Mutating a minibinder against a Flavobacteriales redoxin

The target was a redoxin domain-containing protein from a Flavobacteriales bacterium, and the binder was a helical minibinder of 64 residues. Every structure and binding outcome here was predicted by computer, and none was measured.

Target sequence: MKQCKIRTARELKCLFVVFSLVWPAFLQAQNIPSLDFNHARKYWEANNDTTYVVNFWATWCGPCVKELPLFDALADKYRNKPVKVLLVSLDMKSQVPDKLSAFLEKKKIRSEVIHLDDRDANRWIPMVDEAWTGAIPATLILQNKRGKKYFVESEIDEKKLQDALNQIYDE

Starting binder: QERVNYREMLHYQKKLYENRKDPEAIEYFKRMFKAQPEMGEALLDAVKGDPEMTALLQKIIQEQ

The two are predicted to dock like this:
Amino acid sequence: MKQCKIRTARELKCLFVVFSLVWPAFLQAQNIPSLDFNHARKYWEANNDTTYVVNFWATWCGPCVKELPLFDALADKYRNKPVKVLLVSLDMKSQVPDKLSAFLEKKKIRSEVIHLDDRDANRWIPMVDEAWTGAIPATLILQNKRGKKYFVESEIDEKKLQDALNQIYDE
Amino acid sequence: QERVNYREMLHYQKKLYENRKDPEAIEYFKRMFKAQPEMGEALLDAVKGDPEMTALLQKIIQEQ
């Protein structure tokens, strides 16, 4: 029930509501969680029907940066399919709040990004894939419910990325 | 340009910092980064935002 006893007061409430709706949209700027390996792996090891395409990269890695648009384009192509592209940054923690966020904004990257901050790399790198020496870029594609996995420790082009996804993901 | 091994980079950063006061270790890292300039350049970029590590690496990599 509203008697706008004071038109100004009621108008201020409406402005606050509208401003609040705009605020949530404005606050959709990328927030990048920093996670140890045990928490980060939950992003791609969920036991569901989703196929995960995981790229391990860093802003200081020239070959990694060159191929980022391929993963973003793949995410767009599959945006309505059970395929999830995840960009896992290995940037050092001292850089992540400013450098990584600024980099992603400048490059207009829209895919989901997490920061993997786990200094015990000798432990977790083999847990991703036994053949991984730790070189980046590296690409992991998996569908956990069906036990399907593809891993490569190399640069990847559009054809190779699509072929790898096709090995794992059946429409 | 050339791929860098992240595991090795973390190892070198850790060992360099732990041994930063040992002149023999510093000389080893000078020779190693001279032989692997891509690793040194990548590590220097990777530690941006850490002024102590940046100063240490600049001294090792850029001092001839």
């Amino acid at each position: 029930m509203k008697q706008c006893k004071i038109r100004t007061a009621r108008e201020l409430k409406c402005l606050f509501v509208v401003f609040s709706l705009v605020w949530p949209a404005f606050l959709q700027a990328q927030n990048i969680p920093s996670l140890d390996f045990n928490h980060a792996r939950k992003y791609w090891e969920a036991n569901n029907d989703t196929t995960y395409v995981v790229n391990f990269w860093a802003t200081w890695c020239g070959p990694c940066v060159k191929e980022l648009p391929l993963f973003d384009a793949l995410a767009d192509k599959y945006r309505n399919k059970p395929v999830k592209v995840l960009l896992v940054s290995l940037d050092m923690k001292s850089q992540v709040p400013d450098k990584l966020s600024a980099f992603l904004e400048k490059k207009k990257i829209r895919s989901e990004v997490i920061h993997l901050d786990d200094r015990d790399a000798n432990r977790w790198i083999p847990m991703v894939d036994e053949a991984w020496t730790g070189a980046i870029p590296a690409t992991l594609i998996l569908q956990n419910k069906r036990g399907k996995k593809y891993f490569v420790e190399s640069e990847i082009d559009e054809k190779k990325l699509q072929d790898a996804l096709n090995q794992i993901y059946d429409e | 340009q050339e791929r860098v091994n992240y595991r090795e980079m973390l190892h070198y950063q850790k060992k360099l910092y732990e041994n930063r006061k040992d002149p023999e270790a510093i000389e080893y890292f000078k020779r190693m980064f001279k032989a692997q300039p891509e690793m040194g350049e990548a590590l220097l970029d990777a530690v941006k935002g850490d002024p102590e590590m940046t100063a240490l690496l600049q001294k090792i990599i850029q001092e001839q």

The starting design held on through its N-terminal loop, helix 1 and helix 3. The loop ran along target residues T133 to P137, with binder V4 and Y6 making backbone hydrogen bonds to target I136 and G134. On helix 1, Y6 lay against target W60, L90 and W124, while R7 hydrogen bonded to target N122. Helix 3 covered target W60 and M92, and its D45 formed a salt bridge with target K99. All mutations below were in the binder, each trial being built on and compared with the best design so far, called the working design.

1. K14→D and M39→A together raised predicted affinity sharply. Neither old side chain had a steady contact with the target. D14, on helix 1, now formed a salt bridge with target R119, which a lysine would tend to repel. On helix 3, A39 settled against target W60, as did E38, while binder Q36 and L43 reached target G62 and M92. The smaller side chain may have let the helix sit closer, though the credit could not be divided between the mutations. Both entered the working design.

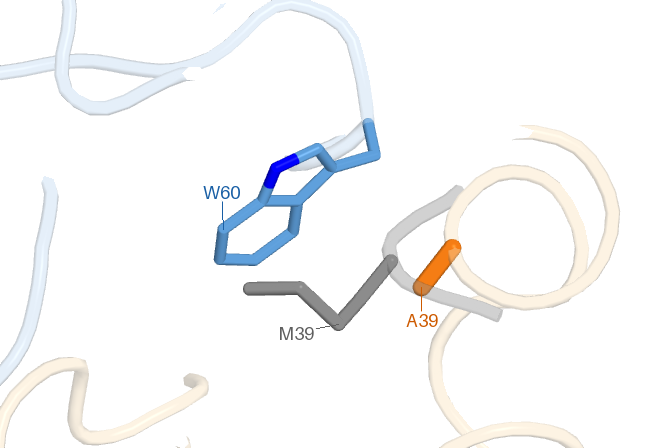
M39→A beside target W60, with the old binder laid onto the new pose; the old side chain is gray, the new one orange and the target's residues blue. Only one of the repeated predictions is pictured each time, with dashes for its possible hydrogen bonds; only those that persist from model to model count as bonds in the text.

2. With L10→F and D14→S, predicted affinity fell steeply. Both positions lie on helix 1 facing target R119. F10 touched that arginine as the leucine had, but the uncharged S14 gave up the salt bridge. That loss was a plausible cause, although the bulkier phenylalanine could also have contributed. Neither mutation was kept.

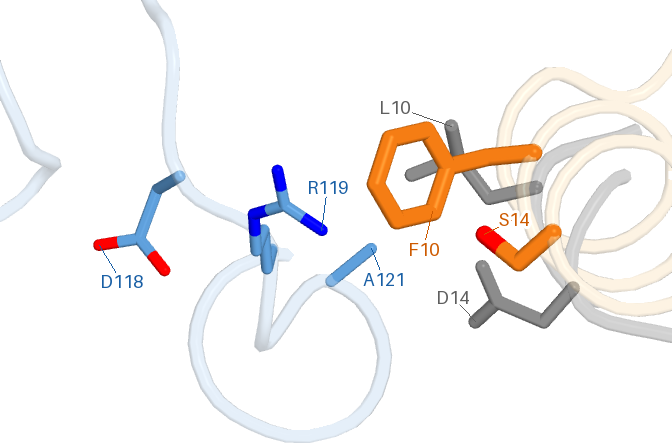
L10→F and D14→S with target D118, R119 and A121.

3. Q36→H left predicted affinity about where it was. In the loop before helix 3, the glutamine had hydrogen bonded to the backbone of target G62, whereas the histidine rested against target P63. The ring contact apparently made up for the bond, or neither mattered much. Q36 stayed.

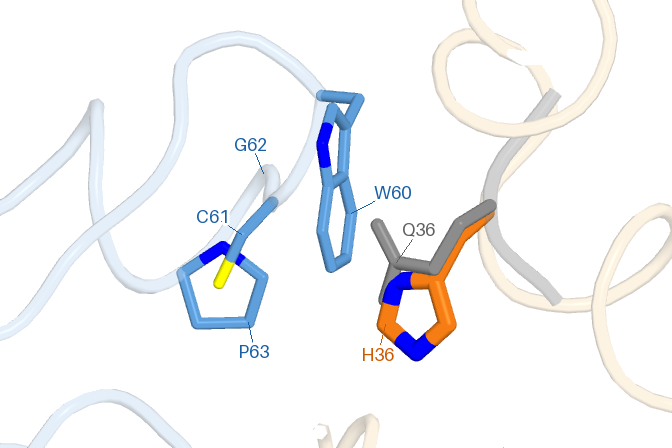
Q36→H with target W60, C61, G62 and P63.

4. Q36→R brought a large fall in predicted affinity. The arginine lost the bond to target G62 and found no steady partner. Binder E38, A39 and A42 also left target W60, which instead met D45 and A46, farther along helix 3. Since histidine had managed without the G62 bond, this shift was the likelier explanation. The mutation was dropped.

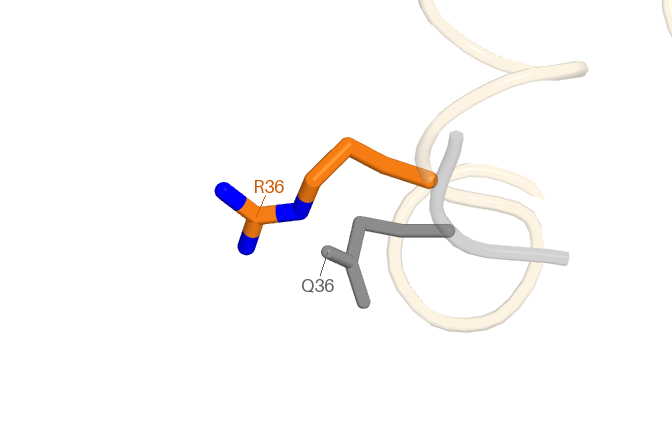
Q36→R, with the old binder laid onto the new pose and no target residue near enough to draw.

5. Predicted affinity fell a long way with V4→E. The loop residue kept its backbone bond to target I136, still touched target W60 and now reached C61. However, a carboxylate is costly to shield from water beside such nonpolar groups, which probably explained the result. Binder N5 also lost a hydrogen bond to target T133. Valine was retained.

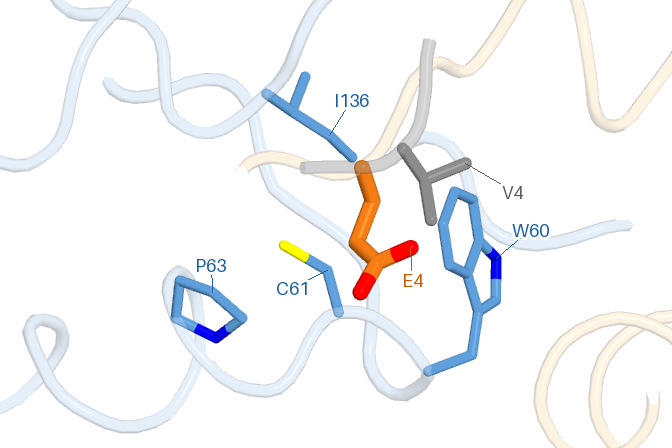
V4→E with target W60, C61, P63 and I136.

6. R7→N made no real difference to predicted affinity. Like the arginine, the asparagine hydrogen bonded to target N122 and touched I125, and it also met target A121. This spot near the start of helix 1 seemed to need neither a long side chain nor a positive charge. The working design kept R7.

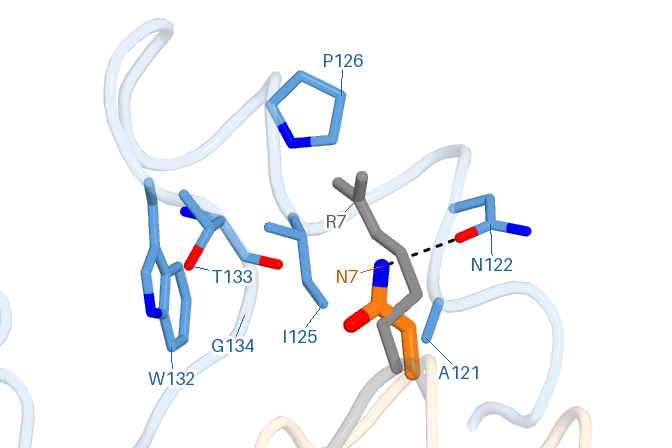
R7→N with target A121, N122, I125 and nearby residues.

7. Combining Y6→R with R7→S sent predicted affinity far down. The variant could not be placed reliably on the target, so its contacts were unknown. Y6 had occupied a hydrophobic patch formed by target L90, A121 and W124, a poor setting for a charged arginine. That made it the natural suspect, but serine may also have failed to replace R7 at target N122. Both were discarded.

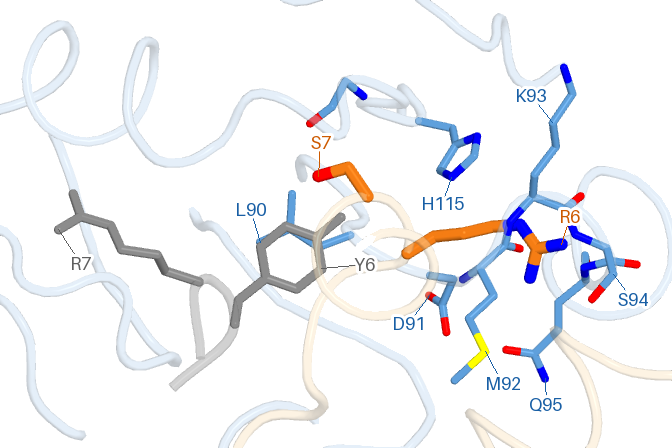
Y6→R and R7→S, with the variant laid onto the earlier design's pose and target residues including L90, M92 and D118 drawn.

8. For R7→H, predicted affinity fell. Histidine preserved the hydrogen bond to target N122 and the contact with I125, and added target A121, much as asparagine had. The contacts therefore did not explain why it fared worse, and R7 remained.

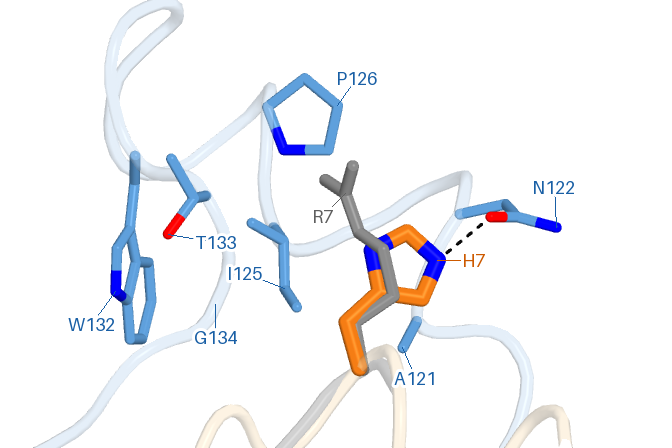
R7→H with target A121, N122, I125 and their neighbors.

9. R3→L lowered predicted affinity greatly. In the N-terminal loop, R3 had hydrogen bonded to the backbone of target E153. Leucine, whose side chain cannot do that, lay against target A135, P137 and S154 instead. Binder Q36, E38 and A39 also lost their hold around target W60 and G62. The polar anchor may have helped set the whole binder's position, and it was kept.

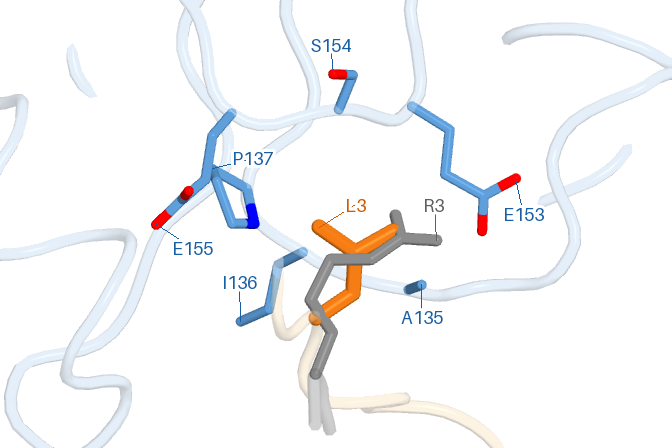
R3→L with target A135, P137, E153 and S154 among the residues drawn.

10. A steep fall in predicted affinity followed N5→R. The asparagine, in the same loop, had hydrogen bonded to both the backbone and the side chain of target T133. Arginine still bonded to that threonine and touched target G134 and A135, but missed the backbone. The short amide seemed to offer a geometry that the longer side chain could not match, so N5 stayed.

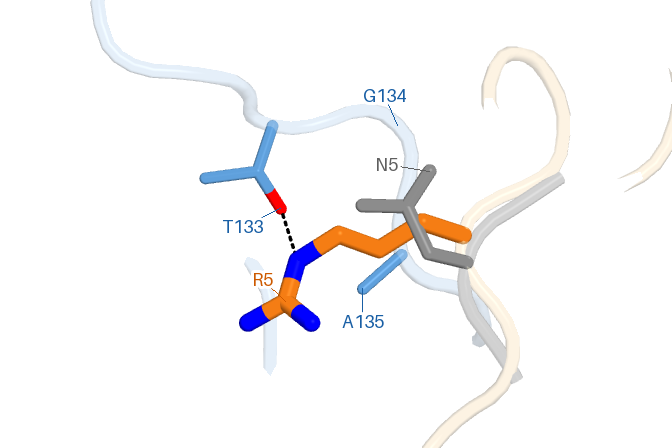
N5→R with target T133, G134 and A135.

11. N5→L also cut predicted affinity heavily. Leucine is close to asparagine in size, but it made no hydrogen bonds to target T133 and touched only A135. Binder Q36 and E38 lost their contacts too. Together with the arginine result, this suggested that position 5 depended on well-placed polar groups. The leucine was not adopted.

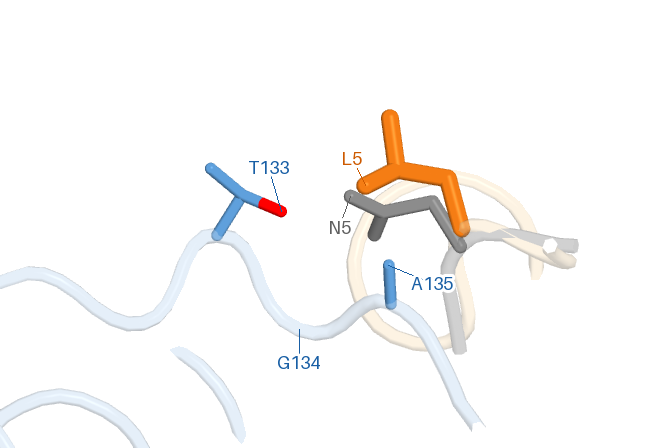
N5→L with target T133, G134 and A135.

12. Predicted affinity fell with A39→D. The aspartate touched target C61 and hydrogen bonded to the G62 backbone, but gave up the alanine's contact with target W60. Meanwhile binder Q36 lost its own bond to G62, E38 left W60, and L43 moved from target M92 to W60. A larger, charged residue seemed to unsettle helix 3, and A39 was retained.

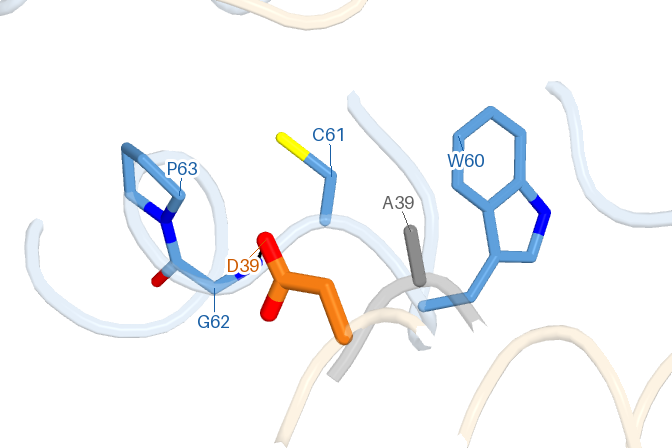
A39→D with target W60, C61, G62 and P63, the old binder laid onto the new pose.

13. L10→M paired with D45→N produced a large fall in predicted affinity. No trustworthy binding arrangement emerged. Previously L10 had leaned on target R119, and D45 on helix 3 had formed a salt bridge with target K99. A neutral asparagine cannot supply that charge pairing, but the more flexible methionine could not be cleared of blame. Neither went forward.

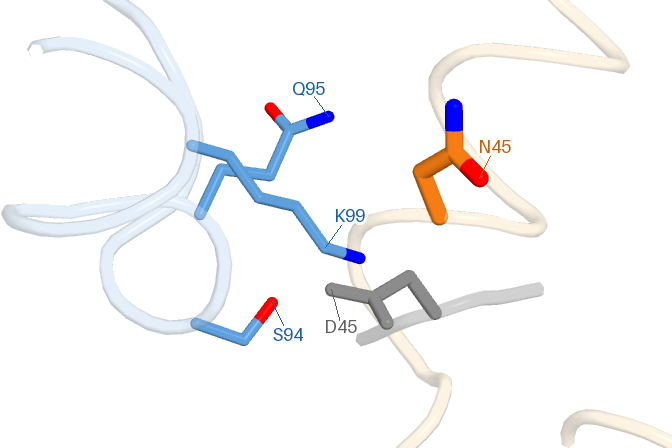
D45→N with target S94, Q95 and K99.

14. With Q36→S and D45→E, predicted affinity held roughly steady. Serine hydrogen bonded to the backbone of target W60 in place of G62, and glutamate maintained the salt bridge with target K99. This fitted the idea that charge mattered more than length at position 45, although the two mutations could have offset each other. The working design was unchanged.

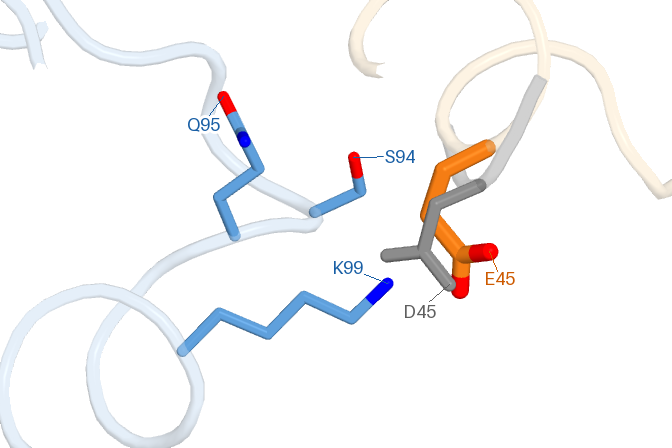
D45→E with target S94, Q95 and K99.

15. M9→F raised predicted affinity. On helix 1, the methionine had touched only target W60, while phenylalanine spanned both W60 and M92. A broad, rigid ring suits the space between a tryptophan and a methionine, and probably filled it better. Binder V4 also gained contact with target I136, and A42 with target Q95. F9 joined the working design.

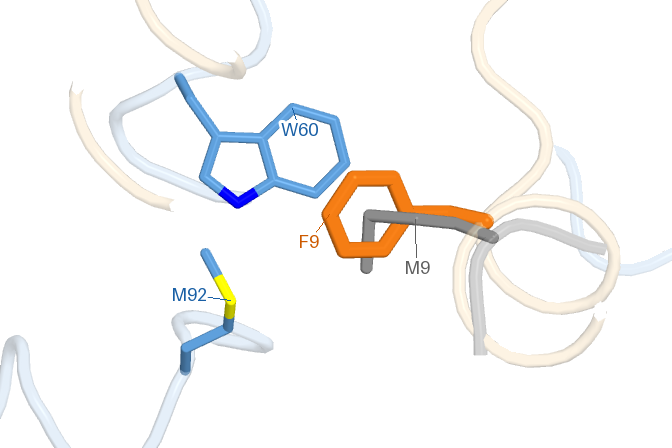
M9→F with target W60 and M92.

16. Predicted affinity was essentially unmoved by Y6→F. Phenylalanine kept the contacts with target L90 and W124 and the backbone bond to G134. The tyrosine hydroxyl thus appeared dispensable, with the ring doing the side chain's work. Y6 was left in place.

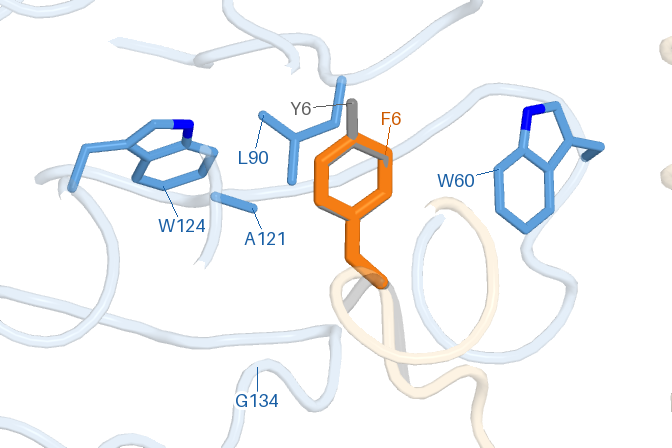
Y6→F with target W60, L90, A121, W124 and G134.

17. A39→K together with L43→Y drove predicted affinity down sharply. Lysine only grazed target W60, where alanine had nestled, while tyrosine remained against target M92 as leucine had. Elsewhere on helix 3, E38 left target W60, and A42 and D45 lost target Q95. Either bulkier side chain could have displaced the helix, and both were dropped.

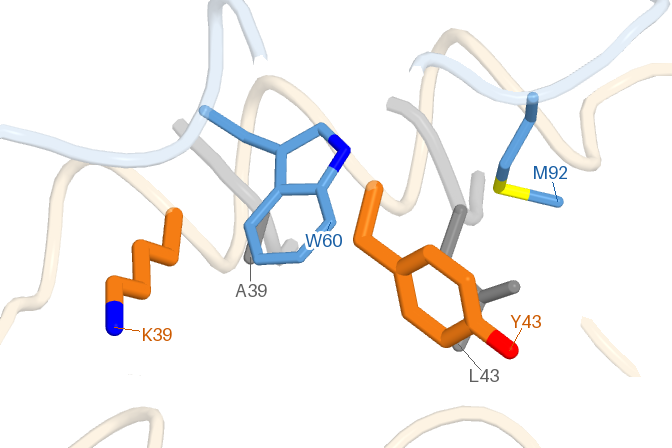
A39→K and L43→Y with target W60 and M92.

18. Q58→K had no appreciable effect on predicted affinity. Position 58 lies on helix 4, and neither side chain made steady contact with the target, so the added charge had no evident partner there. Q58 stayed.

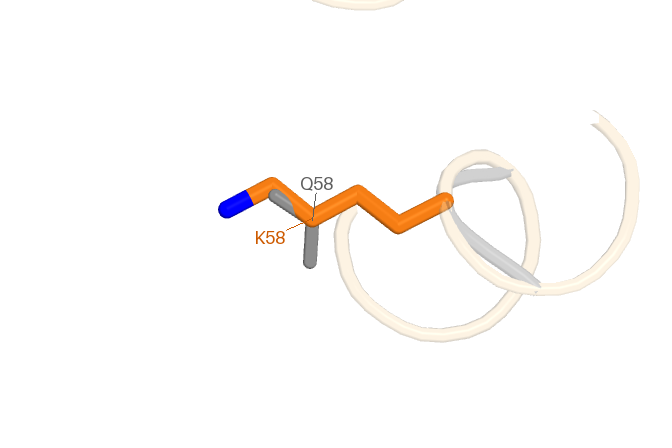
Q58→K, with no target residue close enough to be drawn.

19. With A39→R, predicted affinity fell markedly. Arginine touched target W60, C61 and G62 and hydrogen bonded to the T59 backbone. Yet binder E38, A42 and L43 came away from target W60, Q95 and M92 respectively. As with aspartate, new contacts at position 39 seemed to come at the expense of the rest of helix 3. The alanine was kept.

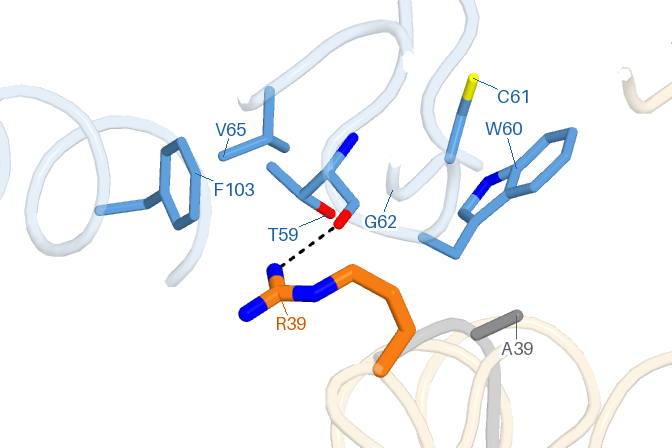
A39→R with target T59, W60, C61 and G62 among those drawn, the old binder laid onto the new pose.

The best design overall came from trial 15 and carried M9→F, K14→D and M39→A. Its predicted affinity was far above that of the starting design, and its interface was modelled with confidence.

Final binder: QERVNYREFLHYQDKLYENRKDPEAIEYFKRMFKAQPEAGEALLDAVKGDPEMTALLQKIIQEQ

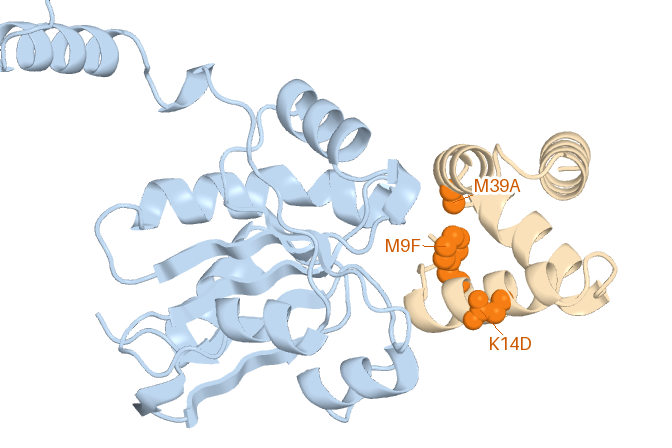
The whole final complex, with the target pale blue, the binder pale orange and the side chains that differ from the start as orange spheres.

The predictions favored a nonpolar core around target W60, M92, L90 and W124. In the binder, that meant valine at position 4, tyrosine or phenylalanine at 6, phenylalanine at 9 and a small alanine at 39. Around this core they favored well-placed polar groups: R3 for target E153, N5 for target T133, and arginine or asparagine at 7 for target N122. Acidic residues at 14 and 45, facing target R119 and K99, also appeared useful, though those positions were only ever changed alongside others. Position 36 accepted glutamine, histidine or, in a paired trial, serine.

The changes to avoid, by these predictions, were charge at position 4 and probably 6, larger charged residues at 39, arginine at 36, histidine at 7, and replacements that broke the hydrogen bonds of R3 or N5. New contacts at a mutated position were a poor guide whenever the rest of the interface shifted to make room for them.